The target is a FeoA family protein from Parvularcula, and the chain shown may be one domain of it: MTPLHQLRRGETGRIATINEDDDALIADLADAGFHVGEVIELLERGAIGGTPLAVRVGRAIVAVRRREATAIMVERT
The starting binder is a nanobody, numbered here sequentially along its chain: QVQLVQSGGGLVQAGGSLRLSCAASVRITDNTPLGWYRQAPGKQRELVADIFSASRTNYADSGKGRFTISRDNAKNTVYLQMNRLKPEDTAVYYCHALFLTEPPPDAWGQGTQVTVSS

Structure prediction before any mutation:
């Protein structure tokens, strides 16, 4: 089980847990399509600190910040 | 190759305002992550603000309440409005975009100096 920010470009993983306790951020992630069990693909990452990350979740392309990329835990697929 | 061309900046007295602009050479969309960073002499480049969609903005504590990031997709431009400027805001400001379909995907503006005098 690996934080999302540790995936490499082109790698996929299934969301196992989202380690976040801020209700507003949890709701924002859910609205963007981040649910336990979803498969995500890391598409690109920014130069500074490896964030922001652009990921595919379902049919959407979504950017995430470092906090979100650390909170989303995946199992590589 | 994607180019980001910055404008704005300069010398302003404390309490003043500046608007930074950054125009992209390709179309930006609501899914294009855009941001502003700054680097003061001897310090690491740090995030100031970013906008990942019309509703997903984030501000560093140092500028929260004073700075506003916005985008105009019709003009392929991202802005940083800086109000109530302080000498501590003195830095070179850089715009940044992450383009998924363009190599290289990271694009940085050339930098613009902002100097705030007391």
């Amino acid at each position: 089980m690996t934080p999302l920010h540790q995936l490499r470009r082109g790698e996929t993983g299934r969301i196992a847990t989202i380690n976040e306790d801020d209700d507003a951020l949890i709701a924002d992630l859910a609205d963007a399509g981040f649910h336990v069990g979803e498969v995500i693909e890391l598409l690109e990452r920014g130069a500074i600190g490896g964030t922001p990350l652009a990921v595919r979740v379902g049919r959407a392309i979504v950017a995430v910040r470092r906090r979100e990329a650390t909170a989303i835990m995946v199992e590589r697929t | 190759q994607v180019q980001l061309v910055q404008s704005g900046g300069g010398l302003v007295q404390a309490g003043g305002s500046l608007r930074l602009s950054c125009a992209a050479s390709v179309r930006i969309t609501d899914n294009t992550p855009l941001g502003w960073y700054r680097q003061a002499p001897g310090k690491q480049r740090e995030l100031v603000a970013d906008i990942f969609s019309a509703s997903r903005t984030n501000y560093a504590d140092s500028g929260k309440g004073r700075f506003t990031i916005s985008r105009d997709n019709a003009k392929n431009t991202v802005y940083l409005q800086m109000n109530r400027l302080k000498p501590e805001d003195t830095a070179v400001y850089y715009c940044h975009a992450l383009f998924l379909t363009e190599p290289p995907p990271d694009a940085w503006g050339q930098g613009t100096q902002v100097t705030v005098s007391s």
No binding was measured at any stage; the structures and the effects of each substitution alike are computed by a structure prediction model.

The first trial makes the substitution F52R in CDR2 of the starting nanobody, and it is predicted to be strongly deleterious. Phe52 lies against Pro52, Ala63, Val64 and Arg65 of the target, a mostly nonpolar patch with one positive charge at its edge. With arginine in its place, the model finds no reliable placement for the complex, so there are no new contacts to compare. A likely reason is that the substitution removes an aromatic ring from a greasy surface and brings a positive charge towards the target's own Arg65. The starting design remains the current lead.

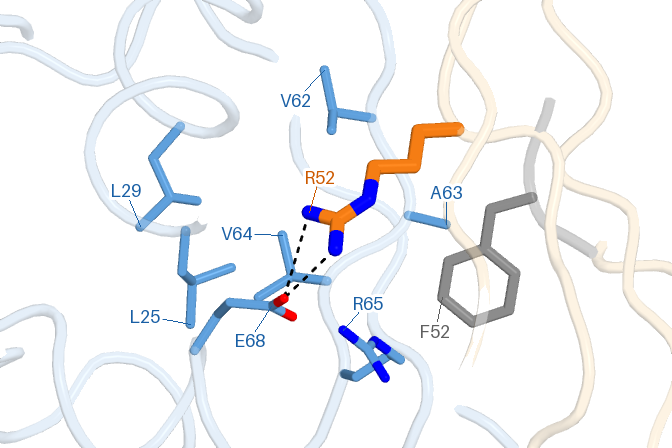
Close-up of F52R, with the old side chain in gray, the new one in orange and the target's residues, including Ala63, Val64 and Arg65, in blue. Only one of the repeated predictions is pictured each time, with dashes for its possible hydrogen bonds; the text counts only contacts that most of the models share.

The second trial turns to CDR3 with L98Q. The substitution is predicted to be harmful, by a plain margin. In the current lead, Leu98 rests against Glu44, Arg45 and Pro52 of the target. Glutamine is similar in length but polar, and once again the model gives no dependable arrangement of the two chains from which its contacts could be read. The loss is consistent with the cost of placing an uncharged polar group where a hydrophobic side chain had been covering the target. Leu98 is kept.

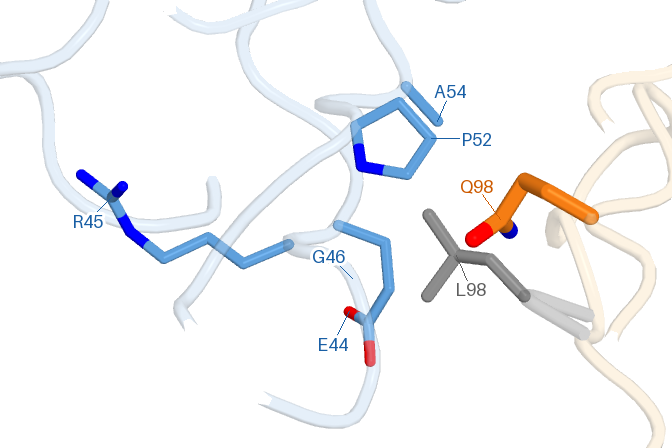
Close-up of L98Q, with Glu44, Arg45, Gly46, Pro52 and Ala54 of the target drawn.

P105F is the substitution in the third trial, near the end of CDR3, and a plain gain is predicted. Pro105 has no lasting contact with the target, and Phe105 makes only a slight one, with Glu44. Other changes accompany it: the binder's Pro104 now reaches Leu43 of the target, and its Trp108 lies against Ala47. The new ring's own contact seems too small to account for the gain, which may owe more to these neighbouring contacts. P105F is carried forward, and the current lead now has phenylalanine at this position.

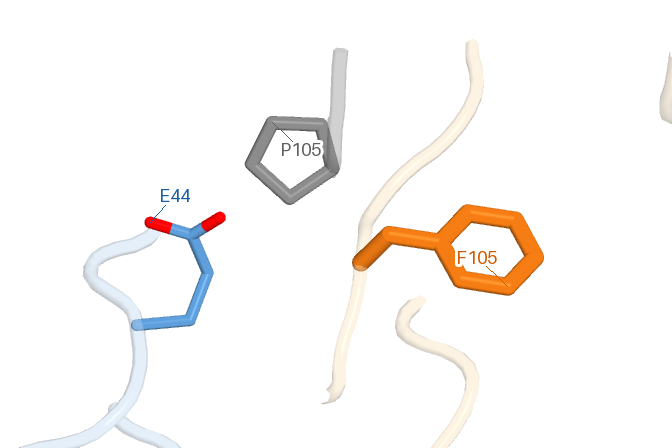
Close-up of P105F, with Glu44 of the target drawn.

In the fourth trial the substitution is S55E, in CDR2, and it is predicted to be neutral. Ser55 has no steady contact with the target, and neither does the glutamate that replaces it. The exchange adds a negative charge and a longer side chain, but apparently at a place where the target is too far away to respond to either. The current lead does not change.

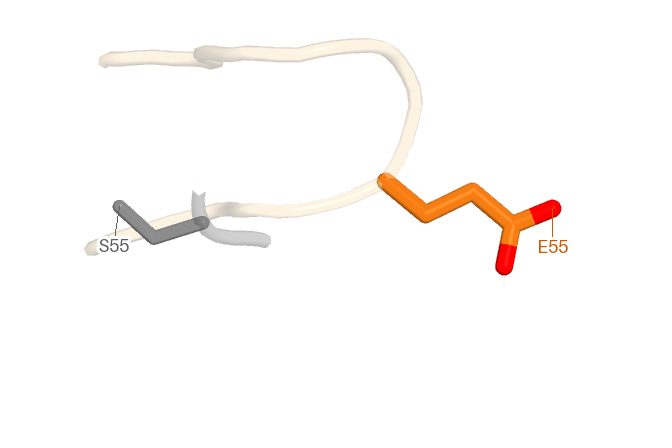
Close-up of S55E, with the old binder laid onto the new pose and no target residue close enough to be drawn.

The fifth trial tests P104S in CDR3, for which a plain loss is predicted. Pro104 of the current lead sits against Leu43, Glu44 and Ala54 of the target; Ser104 keeps only the contact with Glu44. There is some compensation nearby, as the binder's Leu100 gains contacts with Ala54 and Val62, and its Glu102 gains one with Ile61. These do not appear to make up for the change. Serine is small and polar, so it probably covers the nonpolar part of this surface less well than proline does. Pro104 stays.

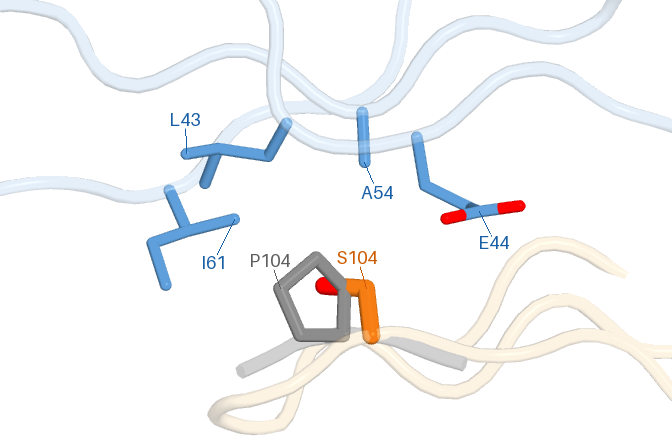
Close-up of P104S, with Leu43, Glu44, Ala54 and Ile61 of the target drawn.

Next comes D106E, in the sixth trial, a substitution that is predicted to be beneficial by a plain margin. Asp106, the last acidic residue of CDR3, has only a slight contact with Ala47 of the target in the current lead. Glu106 hydrogen-bonds to the backbone of that same residue. The charge is unchanged and the side chain is one carbon longer, so the extra reach is a plausible cause. Elsewhere, the binder's Arg56 forms a salt bridge with the target's Glu68, Leu100 meets Val62 and Glu102 meets Ile61, while Trp108 gives up its contact with Ala47. D106E joins P105F in the current lead.

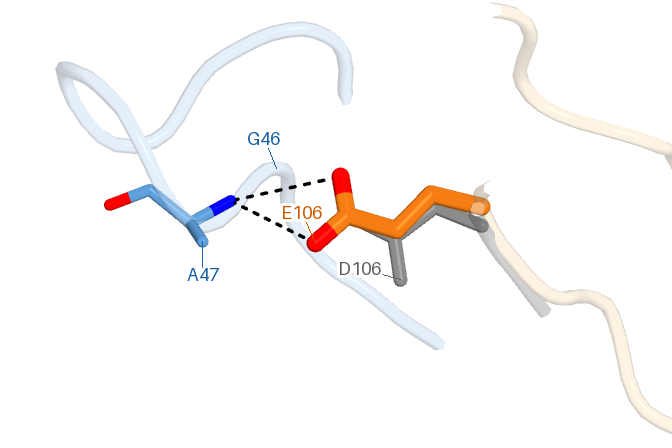
Close-up of D106E, with Gly46 and Ala47 of the target drawn.

The seventh trial returns to position 104 with P104I, and the substitution is predicted to be deleterious, again plainly so. Here the contacts explain little. Isoleucine touches the same three target residues as proline, namely Leu43, Glu44 and Ala54, and the only listed loss is the contact between the binder's Glu102 and the target's Ile61. Isoleucine is at least as hydrophobic as proline, so greasiness alone cannot be what this position needs. Proline's rigid ring, which restrains the loop, is one possible reason for the preference. The current lead keeps Pro104.

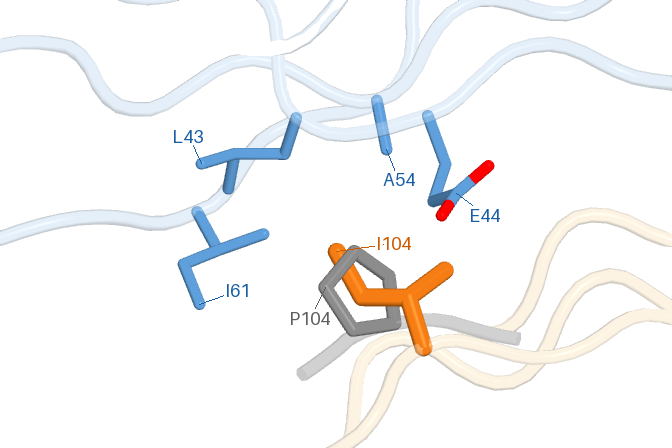
Close-up of P104I, with Leu43, Glu44, Ala54 and Ile61 of the target drawn.

The eighth trial places an aromatic ring at the same position, with P104F, and the predicted loss is large. Phe104 keeps all the contacts that Pro104 makes and adds one with Ile61 of the target. Against that, the binder's Leu98 loses its contact with Pro52, and Glu102 loses its contact with Ile61. The larger side chain may therefore displace its neighbours in CDR3 while making more contact itself. Proline remains in the current lead.

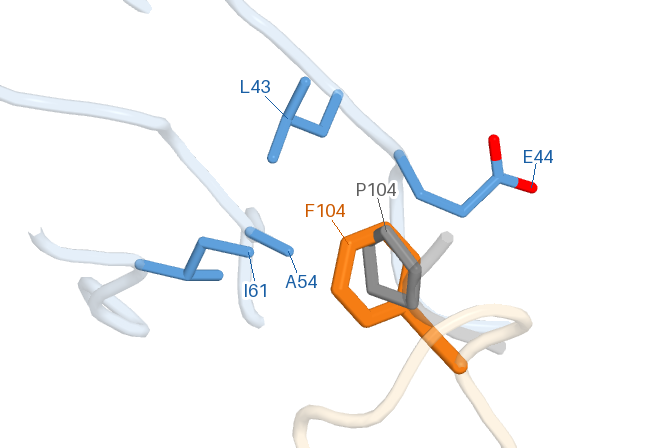
Close-up of P104F, with Leu43, Glu44, Ala54 and Ile61 of the target drawn.

With P33A, the ninth trial moves to CDR1. The substitution is predicted to be harmless but no improvement. Pro33 lies against Ala63 of the target, and the smaller Ala33 only grazes it. At the same time, the binder's Leu100 picks up a contact with Ala54. Trimming the side chain costs little here, perhaps because Pro33 contributes only a small nonpolar contact to begin with. The current lead stands, with its proline.

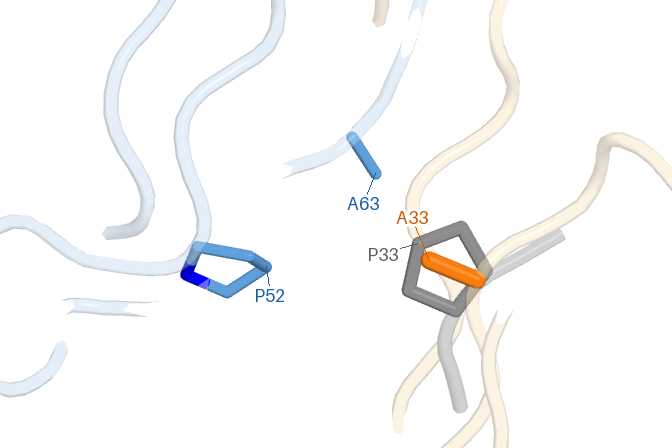
Close-up of P33A, with Pro52 and Ala63 of the target drawn.

The substitution in the tenth trial is F99Y, in CDR3, and its predicted effect is neutral. Although Phe99 lies between two residues that touch the target, it has no steady contact itself, and Tyr99 has none either. The binder's Arg56 gains a salt bridge with Asp28 of the target, yet the prediction does not improve. The added hydroxyl group evidently finds no partner on the target, and the current lead is unchanged.

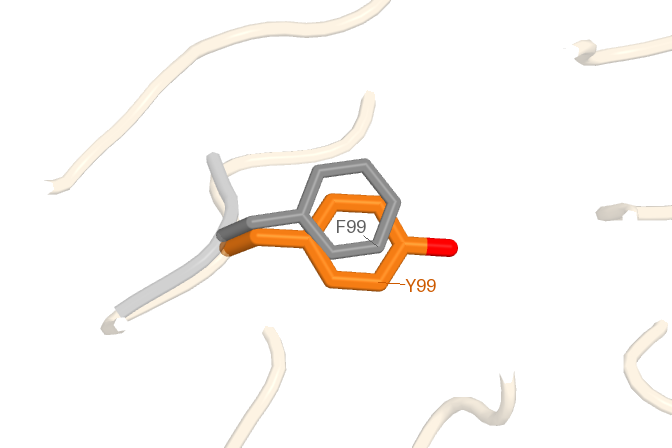
Close-up of F99Y, with no target residue close enough to be drawn.

D30N, in CDR1, is the subject of the eleventh trial, and it too is predicted to make no real difference. Neither Asp30 nor Asn30 has a steady contact with the target, so removing the negative charge has no visible consequence at the position itself. The binder's Glu102 loses its contact with Ile61 of the target, which suggests that this contact matters little on its own. Asp30 is retained.

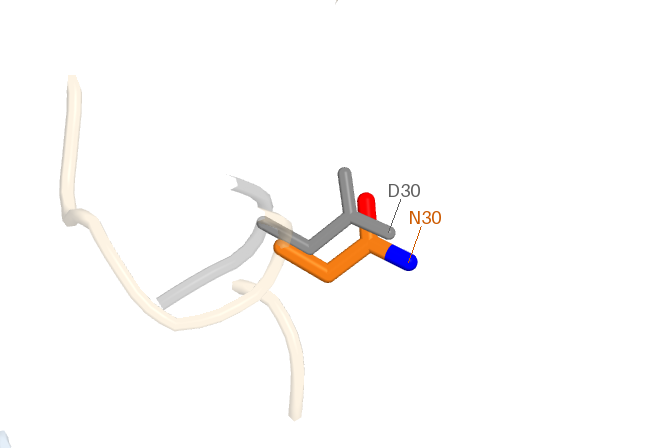
Close-up of D30N, with no target residue close enough to be drawn.

In the twelfth trial the substitution is L98M, at the CDR3 position where glutamine was tried earlier. It is predicted to be helpful, and the gain is plain. In the current lead Leu98 lies against Pro52 and Ala54 of the target; Met98 keeps Pro52, gives up Ala54 and takes on Glu44 and Arg45. The binder's Arg56 also forms a salt bridge with Asp28, while Glu102 again loses Ile61. Methionine is hydrophobic like leucine but longer and more flexible, which may let it cover more of this uneven surface. L98M is carried forward, so the current lead now holds L98M + P105F + D106E.

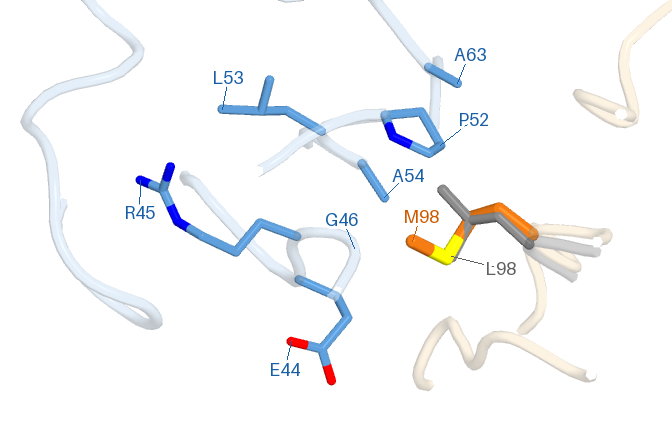
Close-up of L98M, with target residues including Glu44, Arg45, Pro52 and Ala54 drawn.

The thirteenth trial examines L100Y, also in CDR3, and a large loss is predicted. Leu100 sits in a wholly nonpolar setting, against Ile61, Val62 and Ala63 of the target. Tyr100 touches Ala54 and Ile61 and hydrogen-bonds to the backbone of Ala63, but its contact with Val62 is gone. Nearby, Met98 exchanges Glu44 for Ala54. The new hydrogen bond does not rescue the design, and a bulkier, partly polar side chain probably suits this greasy surface less well than leucine. Leu100 is kept.

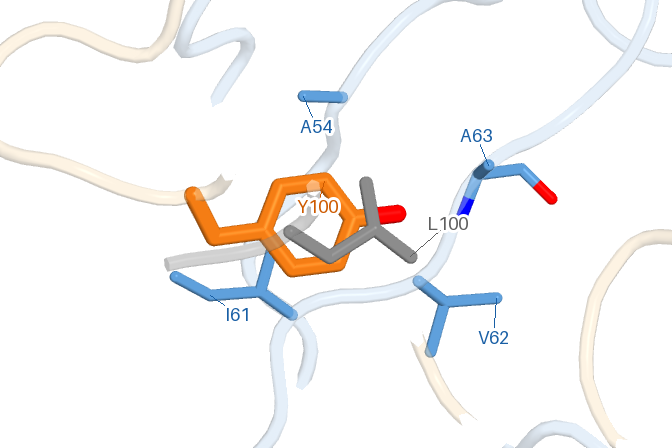
Close-up of L100Y, with Ala54, Ile61, Val62 and Ala63 of the target drawn.

I51P, in CDR2, is the fourteenth trial's substitution, and it is predicted to be deleterious by a plain margin. Ile51 has only a slight contact with Arg65 of the target, and Pro51 makes a fuller one, but the whole binder shifts on the surface. Asp50 trades its salt bridge with Arg65 for one with Arg66, the backbone of Asp30 hydrogen-bonds to Arg65, and the backbones of Phe52 and the target's Arg66 pair. In exchange, the side chain of Phe52 loses Pro52 and Ala63. The new polar contacts do not seem to repay that hydrophobic loss. The current lead keeps Ile51.

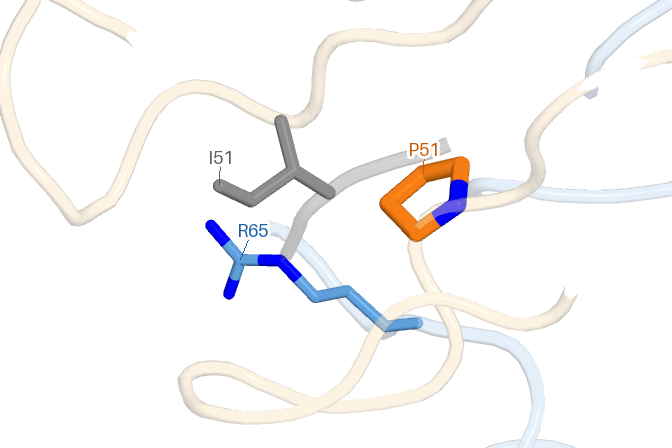
Close-up of I51P, with the old binder laid onto the new pose and Arg65 of the target drawn.

The fifteenth trial revisits position 52 with F52W, for which the prediction is a plain loss. Tryptophan touches the same four target residues as phenylalanine: Pro52, Ala63, Val64 and Arg65. What disappears lies further along CDR2, where Arg56 no longer makes its backbone hydrogen bond to Arg65 and Asn58 no longer rests against that residue. The larger ring system may push this stretch of the loop away from the target. Phe52 stays in the current lead.

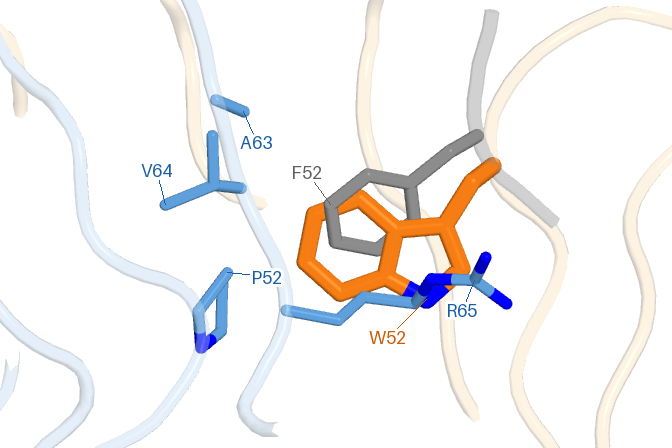
Close-up of F52W, with Pro52, Ala63, Val64 and Arg65 of the target drawn.

The sixteenth trial makes the substitution M98K, and it is predicted to be severely harmful. Met98 lies against Glu44, Arg45 and Pro52 of the target. Lys98 keeps Pro52, hydrogen-bonds to its backbone and touches Ala54, but loses both Glu44 and Arg45. The binder's His96 also loses its contact with Pro52, although Glu102 regains Ile61. A positive charge is probably costly where a hydrophobic side chain fits, and the hydrogen bond does not offset it. Met98 is retained.

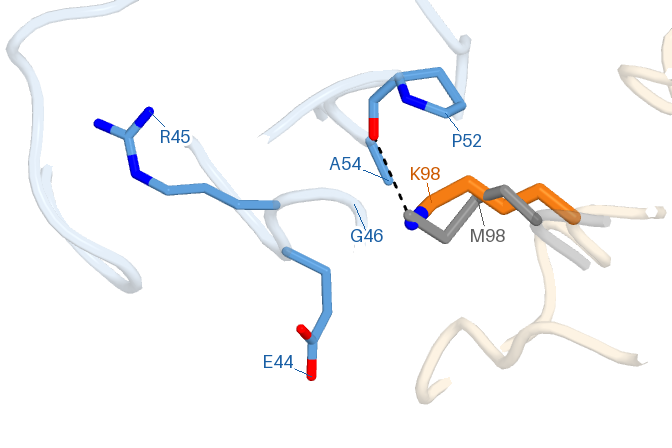
Close-up of M98K, with Glu44, Arg45, Gly46, Pro52 and Ala54 of the target drawn.

The best design overall is therefore the one carrying L98M + P105F + D106E, with a large predicted gain over the starting nanobody: QVQLVQSGGGLVQAGGSLRLSCAASVRITDNTPLGWYRQAPGKQRELVADIFSASRTNYADSGKGRFTISRDNAKNTVYLQMNRLKPEDTAVYYCHAMFLTEPPFEAWGQGTQVTVSS

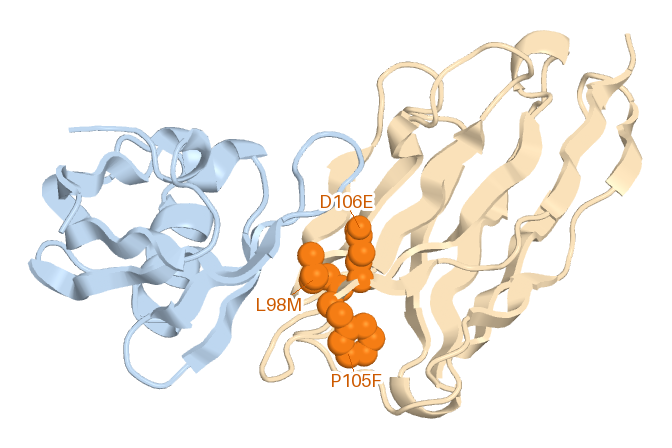
The whole final complex, with the target in pale blue, the binder in pale orange and the side chains that differ from the start shown as orange spheres.

Taken together, the predictions favor a binder that covers the nonpolar surface of this target closely and places its charges at the edges. In CDR2, position 52 calls for phenylalanine: arginine is predicted to be far worse, and tryptophan is worse even with the same direct contacts. Ile51 barely meets the target but is best left alone, since proline there shifts the whole binder.

In CDR3, position 98 favors a flexible hydrophobic side chain, methionine ahead of leucine, and disfavors glutamine and lysine. Position 100 favors leucine over tyrosine. Position 104 favors proline over serine, isoleucine and phenylalanine, so neither added grease nor added contact is enough there. Phenylalanine is preferred to proline at position 105, though its own contact is slight and the reason remains uncertain. At position 106 an acidic side chain with the reach of glutamate is favored over aspartate, in keeping with its hydrogen bond to the backbone of the target's Ala47.

Two charge pairings frame this surface in the final model, Asp50 of the binder with Arg65 of the target and Arg56 of the binder with Asp28. Neither binder residue is varied, so their importance is only inferred. Positions 30, 55 and 99 tolerate the single changes tried, as does position 33 despite its contact with Ala63, and they offer little predicted return. The main things to avoid are polar or charged replacements at positions 52 and 98, and extra bulk at positions 52, 100 and 104, even where it appears to add or preserve contacts.